# Nanobody mutations at the surface of a Campylobacter DUF2442 protein

The nanobody covered a mixed surface on its target, a DUF2442 domain-containing protein from Campylobacter, where acidic side chains lay among aromatic ones across helices, strands and loops.

Target sequence: MFCKITSVKALENYTLLIGFDDGKKFIYDILSLCEKFEVFRDLKTIKGLFKQVKIEPKGYALSWNSSIDISADEIYFGDTTKFVGG

Starting nanobody: QVQLVESGGGLVQAGGSLRLSCAASRRIDELYAVAWFRQAPGKEREFVAKIRWNLGFTTYGDSVKGRFTISRDKGKNTVYLQMDSLKPEDTAVYYCAAGERRISSTNPEVYEYWGQGTQVTVSS

Computed backbone of the complex, before any changes:
Amino acid sequence: MFCKITSVKALENYTLLIGFDDGKKFIYDILSLCEKFEVFRDLKTIKGLFKQVKIEPKGYALSWNSSIDISADEIYFGDTTKFVGG
Amino acid sequence: QVQLVESGGGLVQAGGSLRLSCAASRRIDELYAVAWFRQAPGKEREFVAKIRWNLGFTTYGDSVKGRFTISRDKGKNTVYLQMDSLKPEDTAVYYCAAGERRISSTNPEVYEYWGQGTQVTVSS
């Protein structure tokens, strides 16, 4: 099973719409990460940063900068990940 | 280059607990993730758990979620897998794997370093 990200869209309220190579799409809640990991709090406090999310080469991760990233498996199997289609 | 050595495997009764260790041969400044995989006879290698080395973020496979806990001690270059509420279905060779690149941990092909494995056998 290969969890490769094929699409990402920043939504309101610090959520992401994420598509994977198996055709599934998920809503992912960044706010819960901010509660668990201090480094993610920058996404709320630095103007514009949240919307700068990028898919890393080959779809193995999302990143916002050199310090803030999350891997495809952390999203796919995440406790706050919500399946929405596909 | 990193060498990984698993230890802590053995025979345990169903419902019991076991703690696996995966020690790295030297300090790793660029490790991204360390994971446990397992393989039972006649089955494909299955993802068990992953931890981000620096961040500490953990990910679990569905079959072990709530029963297994992955952790690490950066000072000892060691990752642990605490296995509670063990079932006969958990019987397998458990492998430690590590990678330095930002890569999904569910695909064993992405891991650069592998241990030799340690046998876990759960009797009913």

All structures and outcomes were computed predictions, untested by experiment. Residues are numbered sequentially along each chain, not by an antibody scheme, and belong to the binder unless assigned to the target.

## 1. Asn107Gly

Asn107Gly, in CDR3, was predicted to destabilize the starting complex. Asparagine had rested against target Phe2, whereas the glycine variant could not be placed reliably. Lost packing or a more flexible loop may have been responsible.

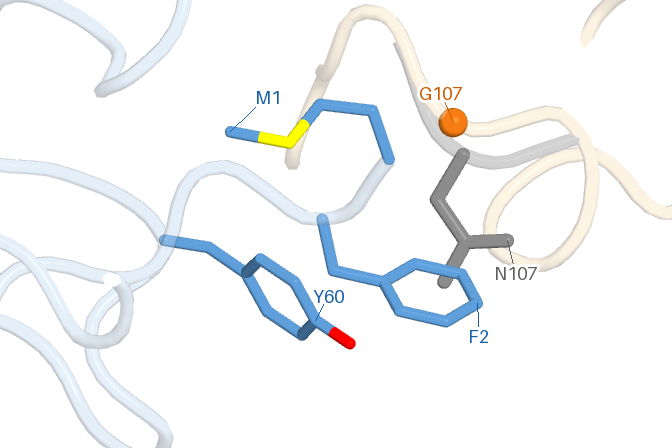
Asn107Gly, overlaid on the earlier pose, near target Met1, Phe2 and Tyr60, with the old residue gray, the new orange and the target blue. Here and below, any dashes link polar atoms that lie close in one sampled model; the discussion ignores those that don't recur across predictions.

## 2. Arg52Asn

With Arg52Asn in CDR2, the modelled interaction got weaker. Arginine had formed salt bridges with target Asp69 and Glu74, which a short, neutral amide cannot reproduce. That loss was the likely cause, although the variant's position was uncertain.

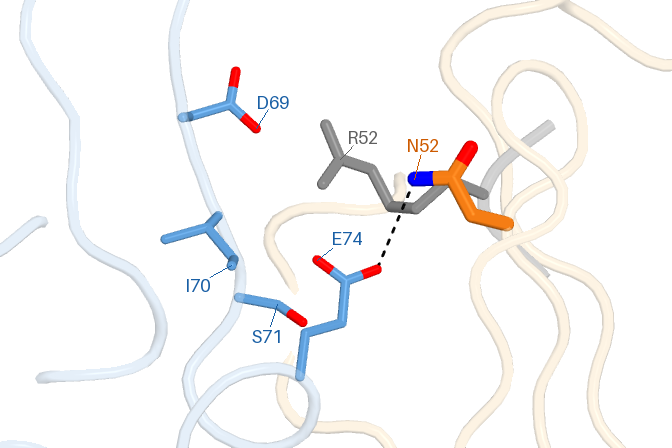
Arg52Asn beside target Asp69 and Glu74.

## 3. Tyr32His, Lys50Tyr and Ile103Ala

Together, Tyr32His, Lys50Tyr and Ile103Ala weakened the modelled interaction. Tyr32 in CDR1 had hydrogen-bonded to target Asp69, Lys50 in CDR2 had paired with target Asp73 and Glu74, and Ile103 in CDR3 had touched target Tyr60. No dependable arrangement emerged, and no single mutation could be blamed.

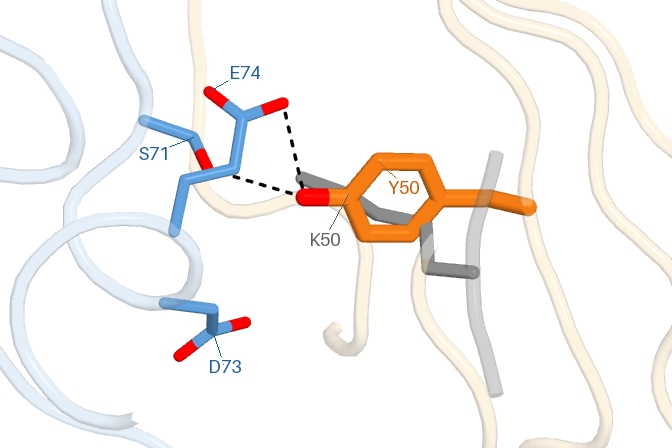
Lys50Tyr with target Ser71, Asp73 and Glu74.

## 4. Ser105Tyr

The CDR3 mutation Ser105Tyr was predicted to destabilize the complex. Serine had hydrogen-bonded to target Asp73 through both backbone and side chain. The new contacts were unresolved, but the ring may have been too bulky for this spot.

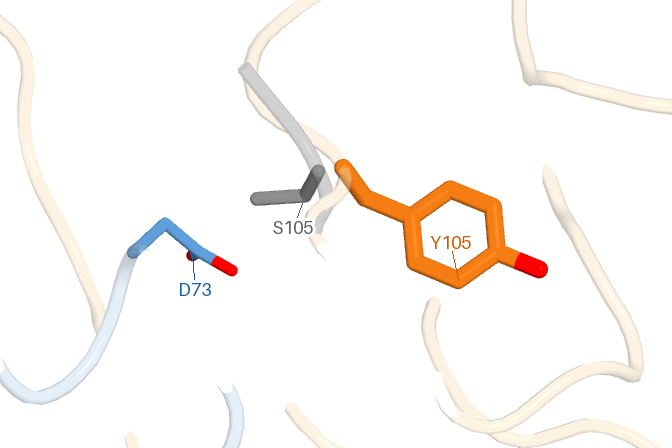
Ser105Tyr next to target Asp73.

## 5. Val110Ala

Val110Ala, in CDR3, left the modelled interaction about as strong and was not kept. Alanine gave up valine's contact with target Tyr60, suggesting that it contributed little. Elsewhere, Arg102 reached target Ala61 and Thr59 let go of target Asp73.

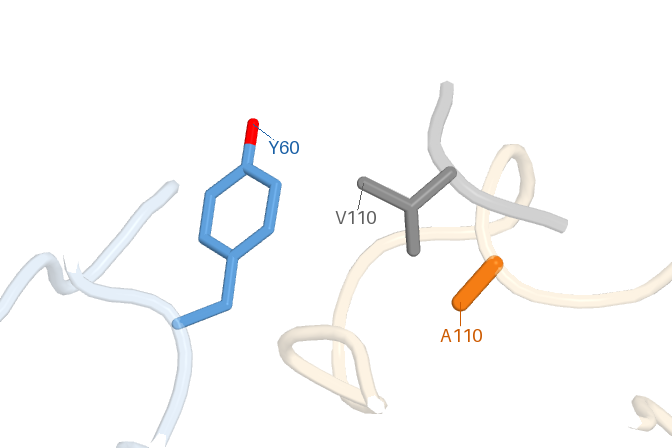
Val110Ala near target Tyr60.

## 6. Thr59Ser, Arg102His and Ser105Thr

The modelled interaction got weaker when Thr59Ser, Arg102His and Ser105Thr were combined. Thr59 in CDR2 and Ser105 had hydrogen-bonded to target Asp73, while Arg102 in CDR3 had formed salt bridges with target Glu56 and Asp69. A mostly neutral histidine would replace those bridges poorly, but the variant had no reliable placement and the effects were inseparable.

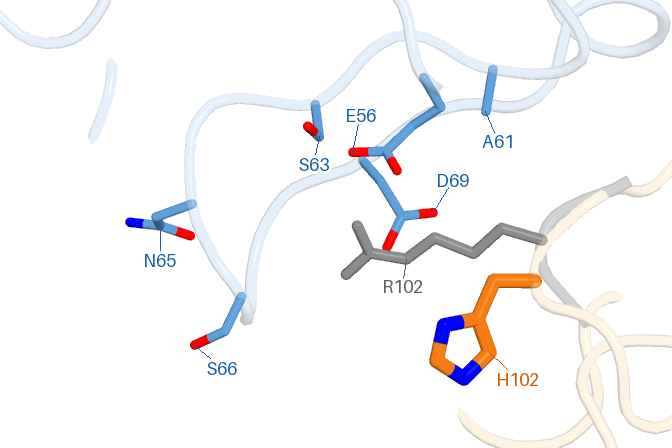
Arg102His, overlaid on the earlier pose, near target Glu56, Ser66 and Asp69.

## 7. Arg102Gly

Arg102Gly alone was predicted to destabilize the complex. It removed the side chain that had linked target Glu56, Asp69 and the backbone of target Ser66. Although the new geometry was uncertain, both replacements at this position were consistent with a need for a long, positive residue.

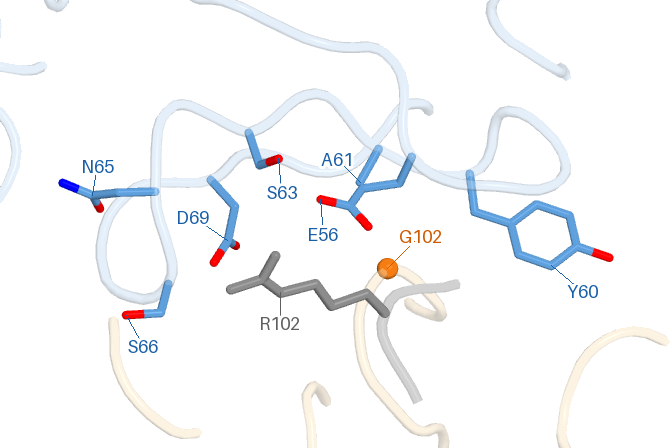
Arg102Gly among target Glu56, Ser66 and Asp69.

## 8. Val110Met

Val110Met made no appreciable difference to predicted stability and was set aside. Methionine preserved the packing against target Tyr60, while Thr59 again lost target Asp73. Position 110 thus appeared to tolerate both smaller and larger nonpolar residues.

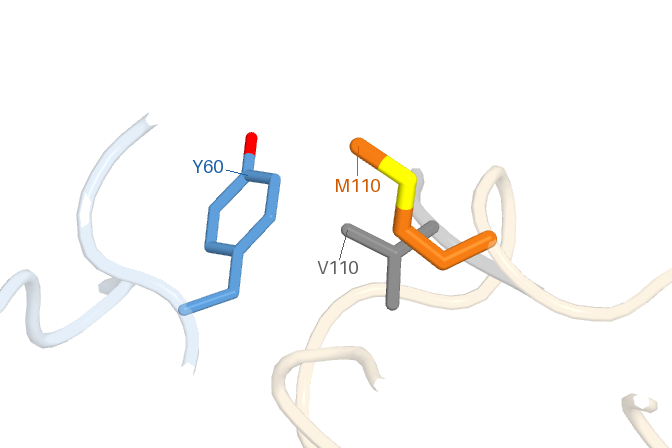
Val110Met beside target Tyr60.

## 9. Lys50Gln

Lys50Gln weakened the modelled interaction. Lysine had donated a hydrogen bond to target Ser71 and formed salt bridges with target Asp73 and Glu74. The variant could not be positioned with confidence, but since glutamine can still hydrogen-bond, lysine's charge or reach probably mattered.

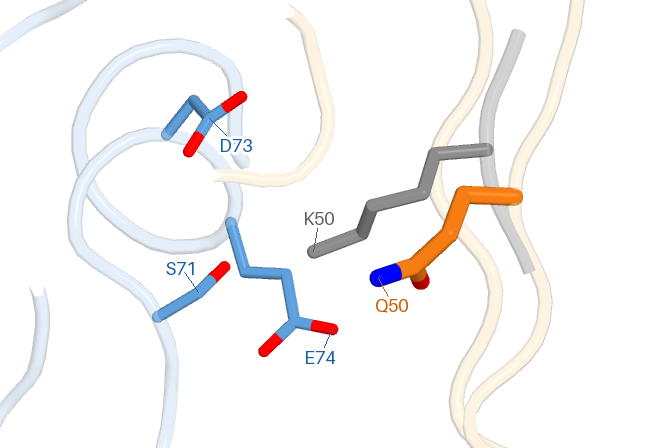
Lys50Gln with target Ser71, Asp73 and Glu74.

## 10. Ser105Ala

Ser105Ala was predicted to stabilize the complex, and this variant replaced the starting design as the running best. Alanine kept the backbone hydrogen bond to target Asp73 and exchanged the hydroxyl's bond for packing against the same residue. Alongside the tyrosine result, this suggested that small size counted for more than a polar group.

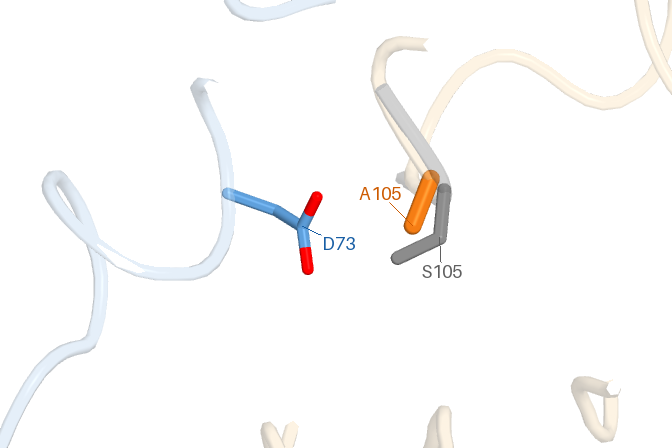
Ser105Ala next to target Asp73.

## 11. Tyr32Phe, Asn107Ile and Pro108Thr

With Tyr32Phe, Asn107Ile and Pro108Thr, the modelled interaction got much weaker. The mutations removed the groups through which Tyr32 had hydrogen-bonded to target Asp69 and Asn107, in the running best, to target Tyr60. Asn107 and its CDR3 neighbor Pro108 had also leaned on target Phe2. No trustworthy pose remained, and the individual costs were unknown.

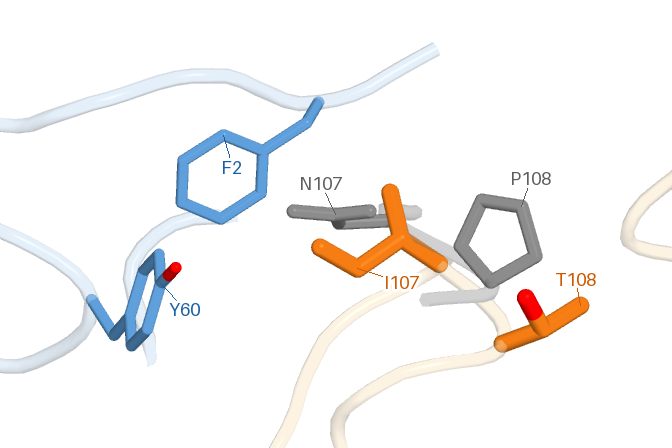
Asn107Ile and Pro108Thr near target Phe2 and Tyr60.

## 12. Thr106Phe

Thr106Phe, in CDR3, strengthened the modelled interaction and was carried forward. Threonine had touched target Phe77 and hydrogen-bonded to the backbone of target Met1. Phenylalanine instead nestled among target Phe2, Cys3, Tyr60, Ala72, Asp73, Tyr76 and Phe77. Covering this largely aromatic patch presumably outweighed losses elsewhere, including the salt bridge from framework Lys65 to target Asp79.

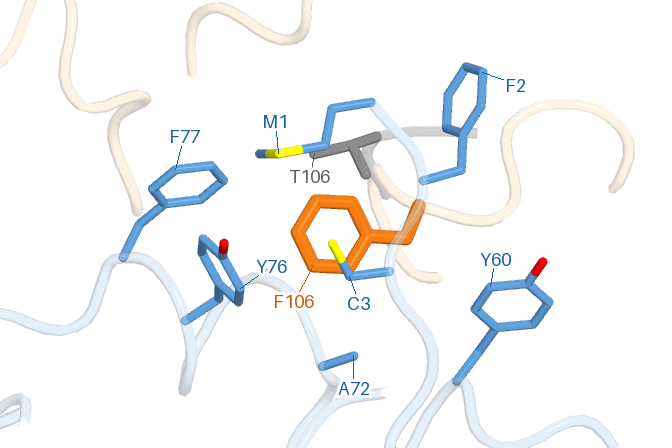
Thr106Phe amid target Phe2, Tyr60, Tyr76 and Phe77.

## 13. Asn107Asp

Asn107Asp was predicted to destabilize the complex. Asparagine had lain against target Tyr60, whereas aspartate met target Phe2, with which Pro108 lost contact. Placing a charge against a nonpolar ring may have been costly in this arrangement.

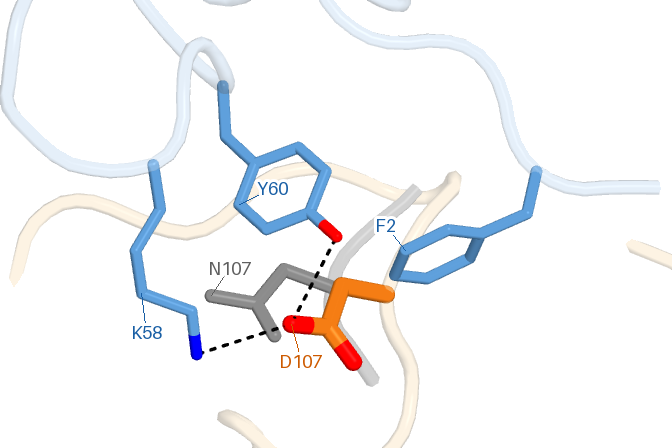
Asn107Asp with target Phe2, Lys58 and Tyr60.

## 14. Phe106Arg

After Phe106Arg, the modelled interaction was far weaker. Of the ring's partners, arginine retained only target Phe77. The binder also shifted, separating Phe47, Leu55 and Phe57 from target Phe77, Val39 and Ile70, respectively. A flexible, charged chain apparently suited this patch poorly, despite the acids nearby.

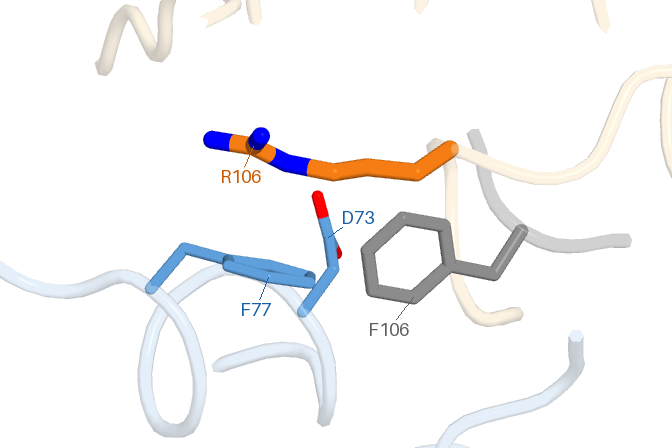
Phe106Arg near target Asp73 and Phe77, with the old binder overlaid on the new pose.

## 15. Phe57Met, Asn107Asp and Pro108Ile

The combination of Phe57Met, Asn107Asp and Pro108Ile was predicted to stabilize the complex and became the running best. In CDR2, methionine kept phenylalanine's contacts with target Phe37, Ile70 and Glu74, but not target Leu33. Asp107 stayed against target Tyr60 and added a hydrogen bond to it, while Ile108 lacked proline's contact with target Phe2. Because Asn107Asp had been unfavorable alone, its companions presumably either altered its setting or offset its cost.

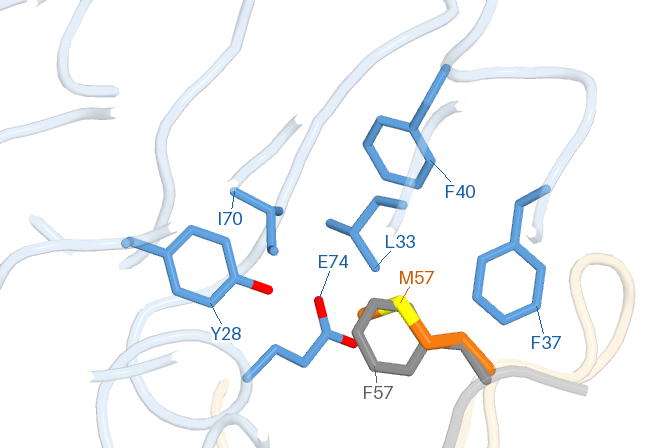
Phe57Met among target Leu33, Phe37, Ile70 and Glu74.

## 16. Ile103Glu

The modelled interaction got weaker with Ile103Glu. In the running best, isoleucine had only grazed target Ser71 and Asp73, and glutamate merely brushed target Ser71. These marginal contacts did not explain the result.

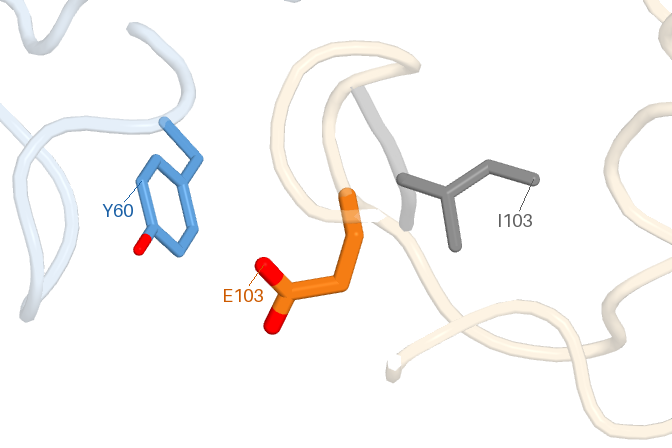
Ile103Glu near target Tyr60.

## 17. Leu31Lys, Leu55Ile and Ile103Glu

Leu31Lys, Leu55Ile and Ile103Glu jointly strengthened the modelled interaction, and all were retained. Position 31 in CDR1 made no lasting target contact before or after. In CDR2, Ile55 kept leucine's packing against target Phe37 and Val39 and, like Met57, now reached target Phe40. Glu103 formed a salt bridge with target Lys58 that was absent in the previous step. These gains may have outweighed losses such as the hydrogen bond from Tyr32 to target Asp69, though no mutation could be credited individually.

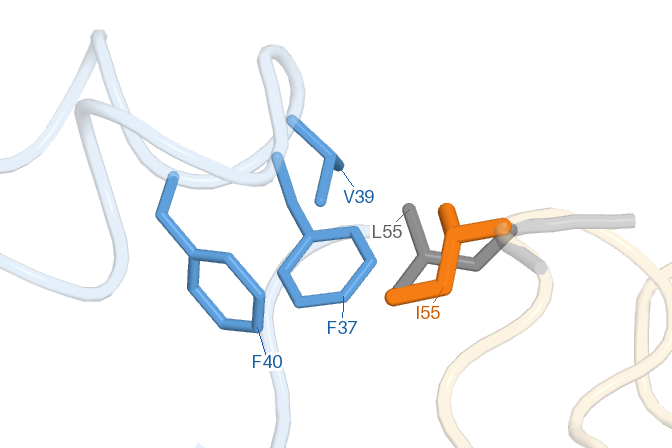
Leu55Ile beside target Phe37, Val39 and Phe40.

## 18. Arg101Ile

Arg101Ile, in CDR3, was predicted to destabilize the complex severely. Arginine had formed a salt bridge with target Asp69, whereas isoleucine scarcely reached that residue or target Ser71. Ile55 and Met57 also lost target Phe40 and Ile70, respectively, suggesting that the charge pair had helped to seat the wider interface.

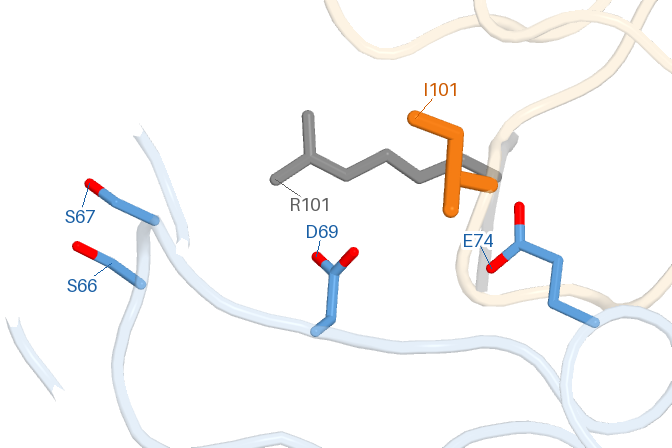
Arg101Ile with target Ser66, Ser67, Asp69 and Glu74.

## The final design and the target's preferences

The overall best design came from step 17, with a modelled interaction far stronger than at the start. It carried Leu31Lys, Leu55Ile, Phe57Met, Ile103Glu, Ser105Ala, Thr106Phe, Asn107Asp and Pro108Ile, and its interface was predicted with confidence.

Final nanobody: QVQLVESGGGLVQAGGSLRLSCAASRRIDEKYAVAWFRQAPGKEREFVAKIRWNIGMTTYGDSVKGRFTISRDKGKNTVYLQMDSLKPEDTAVYYCAAGERRESAFDIEVYEYWGQGTQVTVSS

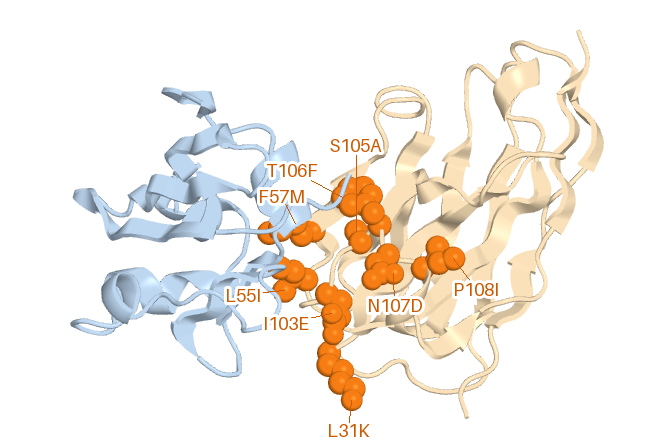
The final complex, with the target pale blue, the binder pale orange and side chains that differ from the start as orange spheres.

The predictions favored long, positive side chains at binder positions 50, 52, 101 and 102, facing target Glu56, Asp69, Asp73 and Glu74. They also favored a small alanine at 105 against target Asp73 and an aromatic ring at 106, which in the final model rested on target Asp73 and Phe77. Nonpolar residues at 55 and 57 covered the patch around target Phe37, while position 110 was permissive.

Acidic residues at 103 and 107 were accepted only alongside other mutations, in models where they bonded to target Lys58 and Tyr60, respectively. The changes to avoid, according to the predictions, were neutralizing the positive anchors, adding bulk at 105, replacing the ring at 106 with arginine, and placing glycine at 107.